Researcher: The target is a HIRAN domain-containing protein from Clavibacter.

Target sequence: MGLWAWLTKPRTTKLMADAPAPRVVVKTVGVPREATARRRADLHVNKLHIVDLRSLEARRFRIVGSTYVCSERDRKVYGGTQYLLVREPDNRVDGNAVAVYGKGRHLGYTSTTKAAGLAPLLDRLGADAYLVNGAAATDASIKLWADLPTLPGLRAHVAATS

Starting minibinder: SVDPKELTDKKMEQLWGLIYMGQVAARDMIAAGEGDEKELERILKYLKKLMIVITEGLEPEEDPETVGKKFNAVLAEFDSQ

In silico complex, binder last:
Amino acid sequence: MGLWAWLTKPRTTKLMADAPAPRVVVKTVGVPREATARRRADLHVNKLHIVDLRSLEARRFRIVGSTYVCSERDRKVYGGTQYLLVREPDNRVDGNAVAVYGKGRHLGYTSTTKAAGLAPLLDRLGADAYLVNGAAATDASIKLWADLPTLPGLRAHVAATS
Amino acid sequence: SVDPKELTDKKMEQLWGLIYMGQVAARDMIAAGEGDEKELERILKYLKKLMIVITEGLEPEEDPETVGKKFNAVLAEFDSQ
């Protein structure tokens, strides 16, 4: 069977339902919970160690995988100027996966290339989530962006906190 | 195969999700002992190549026609073996 035929063949709903879920989810503090459809999507901010990376030198990168995890409406409602990066070490596809949350909703991932660089450094910091800046969707574009720290800057930050 | 001249940003986002689901499916089959493990590992190798190619079209937004041609070349390489 050719690769395209294998990739495009119908699959069971059970396999799609078992797609990886984040291990840690951010919950908005002081606001009644309404956004998440599932219990596992909630994070208790009081119980999370959040490291603020917004002061580090950063470059803006597109959040990918959004169509897999959320709707276009979700991009507009939950996209903003700040995001939480959440490591997914148990992700079956990529153990380096870095999920992106806006206002408590899972909005996508950093790209595989960026995740490969970020994941080891974030794991050395050992926080539950990492706060970064970014950009929301506009009326003209559903694209979302996260401001990811540069690898040299993040490496220096990790070294300074050891 | 894909049509390189019709590869829009929305289509590339859809392909990203399709490839991701394919990777999940192949890993789940290996874990369950279903199918030919050596062939499934080869499929995973090439799905990773496809993911790299499609991500180039999403960021840094490489020319869509080039992305489509690279995508089809990866498919053809797999099928030639």

Modeller: All structures and binding effects here are computed, not measured in a laboratory.

Researcher: Which binds more tightly, the Gln23Phe + Asp28Ala + Leu58Met variant or the starting design?

Modeller: The starting design, by a large predicted margin. Phe23 rests on the target's Val93 as glutamine does, but Ala28 gives up a salt bridge to target Arg92. Met58 still touches target Arg62 and Val64, yet loses the backbone hydrogen bond to Arg62. Either loss could matter, and the mutations can't be judged separately.

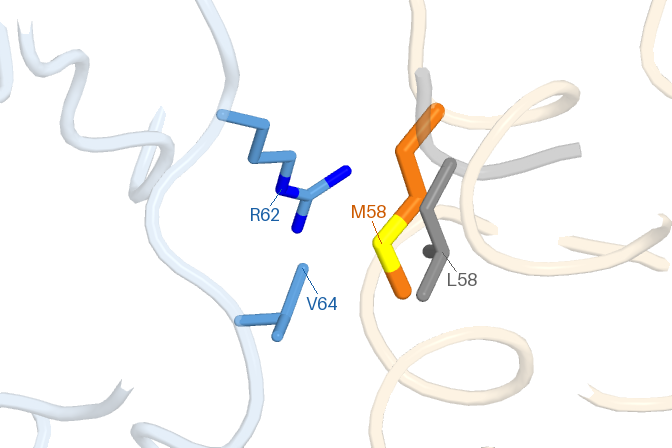
Leu58Met beside target Arg62 and Val64, with the old side chain gray, the new one orange and the target's residues blue. Dashes in these pictures mark polar contacts in a single prediction; a bond that most other predictions lack is treated as absent in the text.

Researcher: If we introduce Ser1Ile + Tyr20Gln + Leu40Tyr, should we expect improvement?

Modeller: No, expect a steep decline, with no reliable placement on the target. Ser1 and Leu40 are peripheral, whereas Tyr20, in the first helix, lies against target Tyr68 and Val93 and hydrogen-bonds to Asn91. Losing that ring is a plausible cause, though unproven.

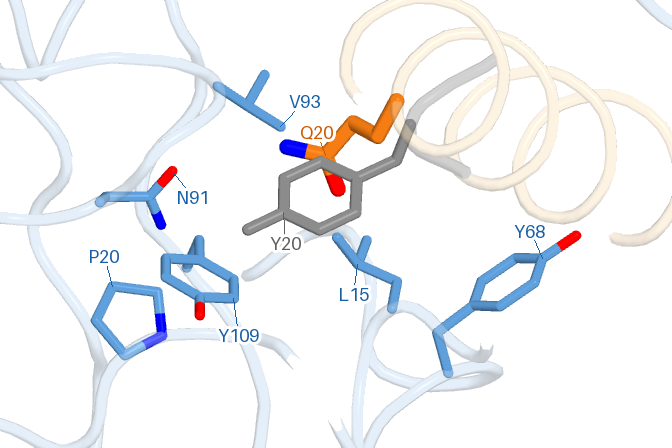
Tyr20Gln, with target residues including Tyr68, Asn91 and Val93.

Researcher: Does Ala26Lys help or hurt?

Modeller: It hurts predicted binding badly. Lysine keeps alanine's contact with target Trp6, but the binder's Ile43 loses target Leu3 and Trp6, and Ala25 loses target Arg11. Despite gains elsewhere, a long, charged side chain seems to disturb this largely hydrophobic patch.

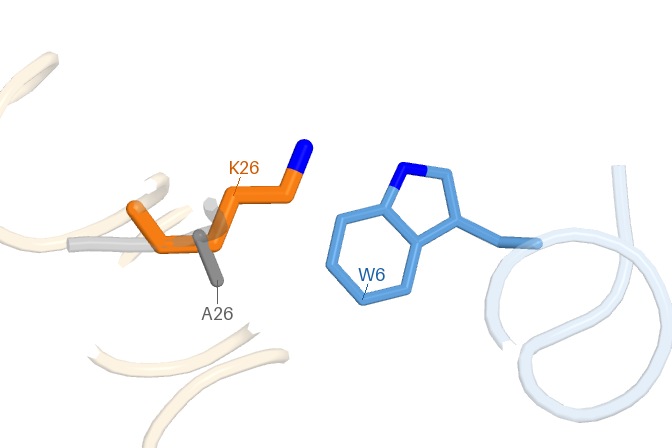
Ala26Lys next to target Trp6.

Researcher: Does Asp28Glu outperform the starting design?

Modeller: Yes, it is predicted to bind better. This first-helix residue keeps its salt bridge to target Arg92 and now also leans on target Leu15, while the binder's Thr55 meets target Ser111. The extra methylene probably adds reach while preserving the charge. This variant becomes the best design so far.

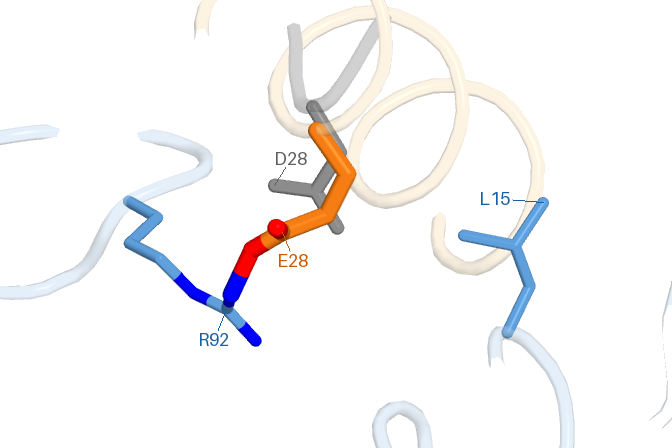
Asp28Glu with target Leu15 and Arg92.

Researcher: Which binds more tightly, Leu58Ile or the best design so far?

Modeller: The best design so far is strongly favored in the predictions. At the end of the second helix, Ile58 contacts target Arg62 and Val64 but lacks leucine's backbone hydrogen bond to Arg62. Neighboring Glu59 also loses its hydrogen bond to target Ser111. Both side chains are hydrophobic, so shape may be what positions this stretch of backbone.

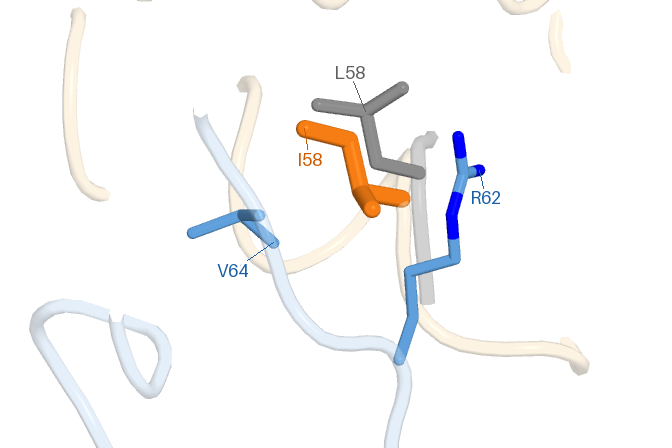
Leu58Ile with target Arg62 and Val64.

Researcher: Should we expect Ala25Leu to improve the binder?

Modeller: No, expect a decline. Ala25, in the first helix, sits against target Arg11, and leucine keeps that contact while reaching Trp6 as well. The contacts don't explain the drop, but touching more of the target evidently guarantees nothing.

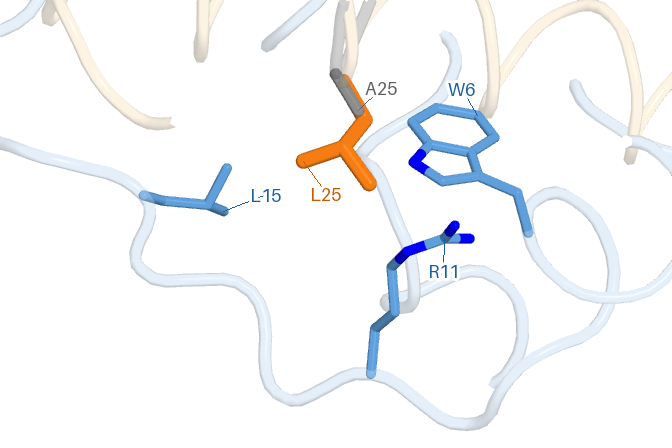
Ala25Leu among target Trp6, Arg11 and Leu15.

Researcher: Does Leu58Arg help or hurt?

Modeller: It hurts considerably in the model. Arg58 lies against target Phe61, giving up Val64 and the backbone bond to Arg62. The binder's Asp9 loses its salt bridge to Arg62, though it gains one to target Lys143, and Glu59 loses target Ser111 and Lys114. A positive charge probably suits this basic region poorly, and that backbone bond disappears just as with methionine and isoleucine.

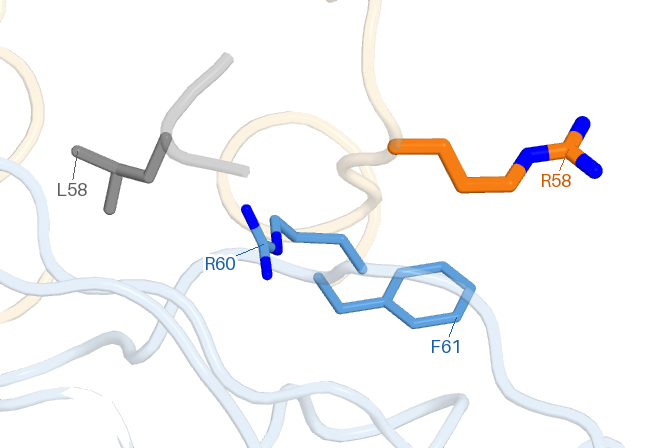
Leu58Arg near target Arg60 and Phe61, with the old binder laid onto the new pose.

Researcher: Does Glu28Ile + Glu59Gly + Phe78Tyr outperform the best design so far?

Modeller: No, it is predicted to fall far short, and its position on the target is uncertain. It removes two acids: Glu28, paired with target Arg92, and the loop residue Glu59, which engages target Arg62, Ser111 and Lys114. It also adds a hydroxyl to the third-helix ring resting on target Leu3. Losing the charge pairs is a likely contributor, but no mutation is isolated.

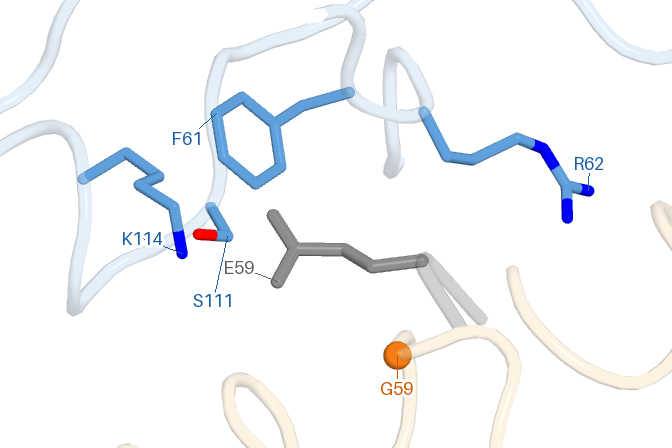
Glu59Gly near target Phe61, Arg62, Ser111 and Lys114, with the variant laid onto the earlier design's pose.

Researcher: Compare Asp9Ser + Leu58Ile + Pro60Phe with the best design so far. Which binds more tightly?

Modeller: The best design so far, by a wide computed margin. Ser9 cannot form aspartate's salt bridge to target Arg62, and Ile58 again lacks the backbone bond to that residue. In the loop, Phe60 only grazes target Phe61, much as proline grazes Trp145. Leu58Ile is very damaging alone, so this says little about the other two.

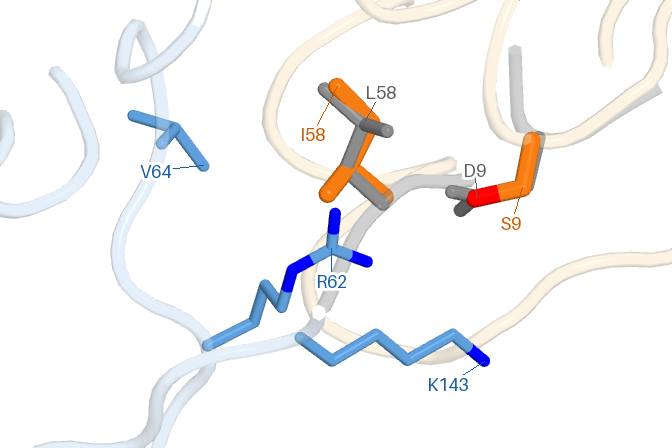
Leu58Ile and Asp9Ser with target Arg62, Val64 and Lys143.

Researcher: If we introduce Met51Gln, should the binder improve?

Modeller: No, expect a large decline. Met51, in the second helix, hardly reaches target Thr112. Glutamine hydrogen-bonds to it, while the binder's Glu59 loses its bond to target Ser111. That exchange seems too small to explain the result; methionine's hydrophobic character may matter in ways these contacts don't show.

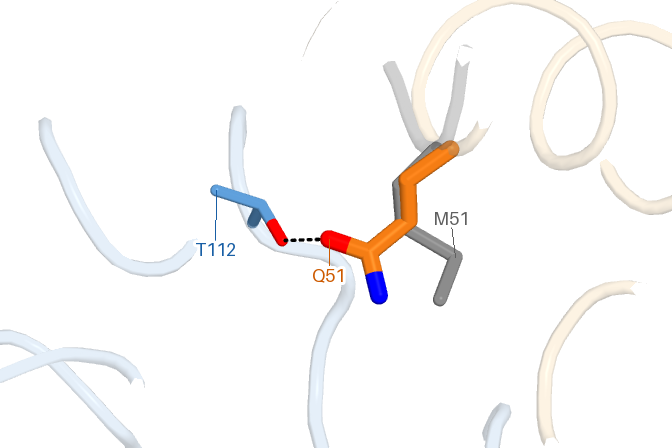
Met51Gln beside target Thr112.

Researcher: Does Leu18Ile + Gly22Ala + Tyr46Ile help or hurt?

Modeller: It hurts, the predictions say. In the first helix, Ile18 keeps the contact with target Leu7, and Ala22 presses on target Trp6, which glycine only brushes. In the second, Ile46 makes firmer contact with target Leu3 than tyrosine does. The packing looks fuller, so the contacts leave the decline unexplained.

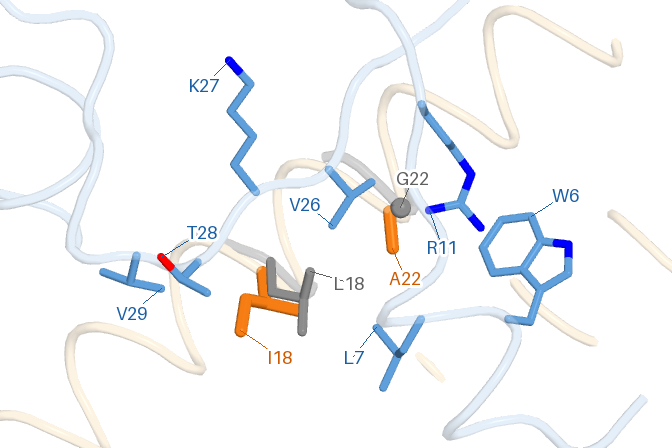
Leu18Ile and Gly22Ala, with target residues including Trp6, Leu7 and Arg11.

Researcher: Does Met51His outperform the best design so far?

Modeller: No, its predicted binding is much weaker. Histidine, like methionine, just skims target Thr112, but the binder's Leu58 loses its backbone bond to target Arg62, and Glu59 its salt bridge to target Lys114. Both polar replacements disturb contacts farther along the chain, suggesting that Met51 helps seat the second helix.

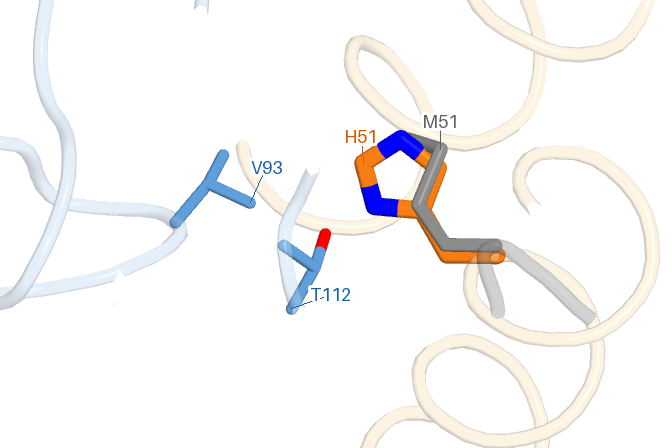
Met51His with target Val93 and Thr112.

Researcher: Which binds more tightly, Met21Glu + Met29Glu + Thr55Asp or the best design so far?

Modeller: The variant, according to the predictions. Glu21 keeps methionine's packing against target Tyr68 and adds a hydrogen bond. Asp55 stays against target Ser111 and gains hydrogen bonds to Thr112, including its backbone. Glu29 makes only glancing contact with target Trp6 and Lys9. The binder's Ile52 also meets Thr112, though Glu59 loses its salt bridge to target Lys114. Carboxylates are good hydrogen-bond acceptors, which may explain the gain, but no single mutation can take the credit. All three carry forward, alongside Glu28.

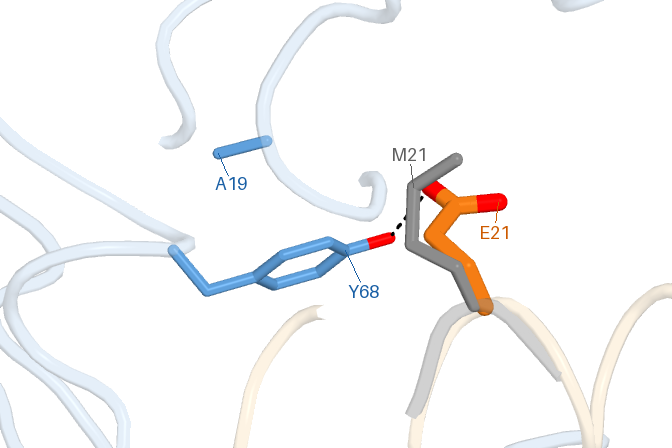
Met21Glu with target Ala19 and Tyr68.

Researcher: Should we expect improvement from Tyr20Trp + Glu21Phe + Asp79Leu?

Modeller: No, expect weaker binding. Trp20 contacts target Asn91, Val93 and Tyr109, but loses tyrosine's packing on Tyr68 and its hydrogen bond to Asn91. Phe21 gives up the hydrogen bond to target Tyr68, and Leu79, in the third helix, the one to target Leu3's backbone. The added hydrophobic surface apparently fails to repay those losses.

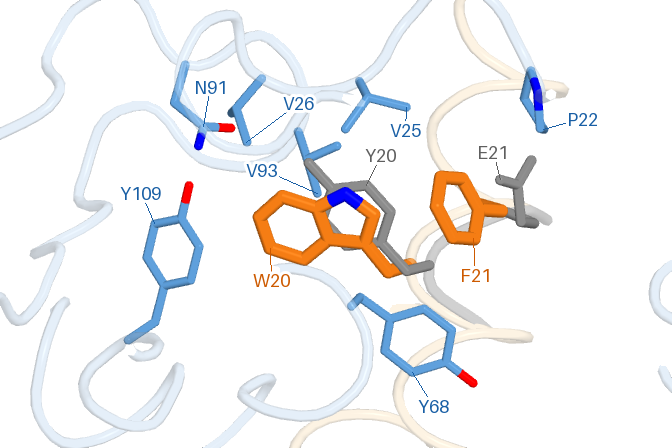
Tyr20Trp and Glu21Phe, with target residues including Tyr68, Asn91, Val93 and Tyr109.

Researcher: On this updated design, does Ala25Leu help or hurt?

Modeller: Neither; predicted binding is about the same, so alanine stays. Leucine contacts target Arg11 as alanine does, this time without packing against Trp6. The earlier penalty may depend on the surrounding sequence, but the extra bulk brings no benefit in either setting.

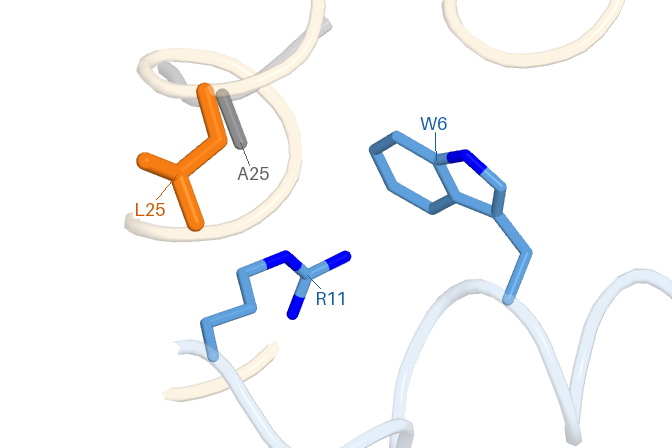
Ala25Leu near target Trp6 and Arg11.

Researcher: Does Ala26Gly + Glu29Lys + Lys48His outperform the best design so far?

Modeller: No, they perform alike in the model, and the mutations aren't kept. Gly26 loosens the contact with target Trp6, Lys29 has no lasting partner, and His48 is as marginal to target Thr112 as lysine is. Glu21 loses its hydrogen bond to target Tyr68, while the binder's Ile19 and Leu47 gain hydrophobic contacts. Effects may cancel, but neither Glu29's charge nor that bond appears essential.

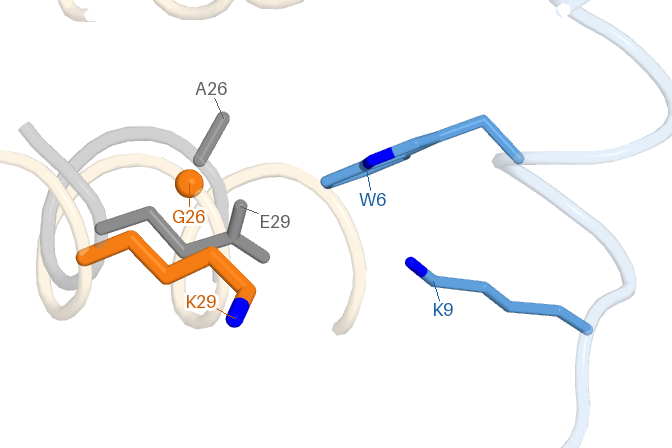
Ala26Gly and Glu29Lys with target Trp6 and Lys9.

Researcher: Which binds more tightly, Leu15Tyr + Leu18Pro + Leu75Val or the best design so far?

Modeller: The best design so far is predicted to. Tyr15 maintains contact with target Trp4, but Pro18 largely withdraws from target Leu7, and the shorter Val75 loses target Trp4 and scarcely reaches Leu3. Thinner packing around the target's N-terminal helix probably contributes, and proline may also strain the binder's first helix.

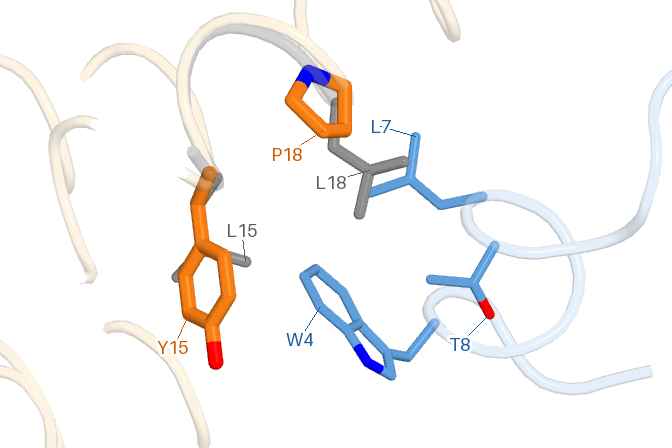
Leu18Pro and Leu15Tyr with target Trp4, Leu7 and Thr8.

Researcher: Which design is best overall?

Modeller: The one carrying Met21Glu + Asp28Glu + Met29Glu + Thr55Asp. It is predicted to bind far better than the starting design, with a confidently modelled interface.

Its sequence: SVDPKELTDKKMEQLWGLIYEGQVAAREEIAAGEGDEKELERILKYLKKLMIVIDEGLEPEEDPETVGKKFNAVLAEFDSQ

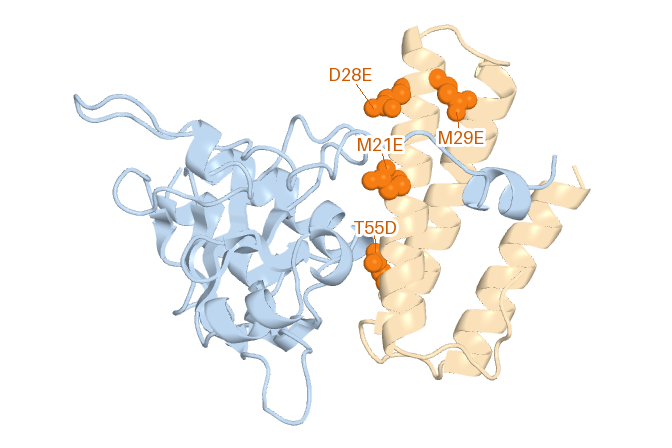
The whole final complex, with the target pale blue, the binder pale orange and the side chains that differ from the start as orange spheres.

Researcher: What does this target want from a binder?

Modeller: The predictions favor hydrophobic cover for the target's Leu3, Trp4, Trp6 and Leu7, supplied by the binder's Leu15, Leu18, Ile43, Leu47, Phe71, Leu75 and Phe78, with small residues at 25 and 26. The binder's Trp16 and Tyr20 provide aromatic packing around target Val64, Tyr68 and Val93.

They also favor acids facing the target's arginines: Asp9 and Glu13 at Arg62, Glu13 also at Arg75, and glutamate rather than aspartate at binder position 28 for Arg92. The binder's Glu21 and Asp55 accept hydrogen bonds from target Tyr68 and Thr112, though their support comes only from a combined change.

Keep the binder's Leu58, with its backbone bond to target Arg62, and Met51, despite its slight direct contact. The predictions argue against isoleucine or arginine at 58, polar residues at 51, lysine at 26, and combinations that trade away salt bridges or hydrogen bonds for hydrophobic bulk.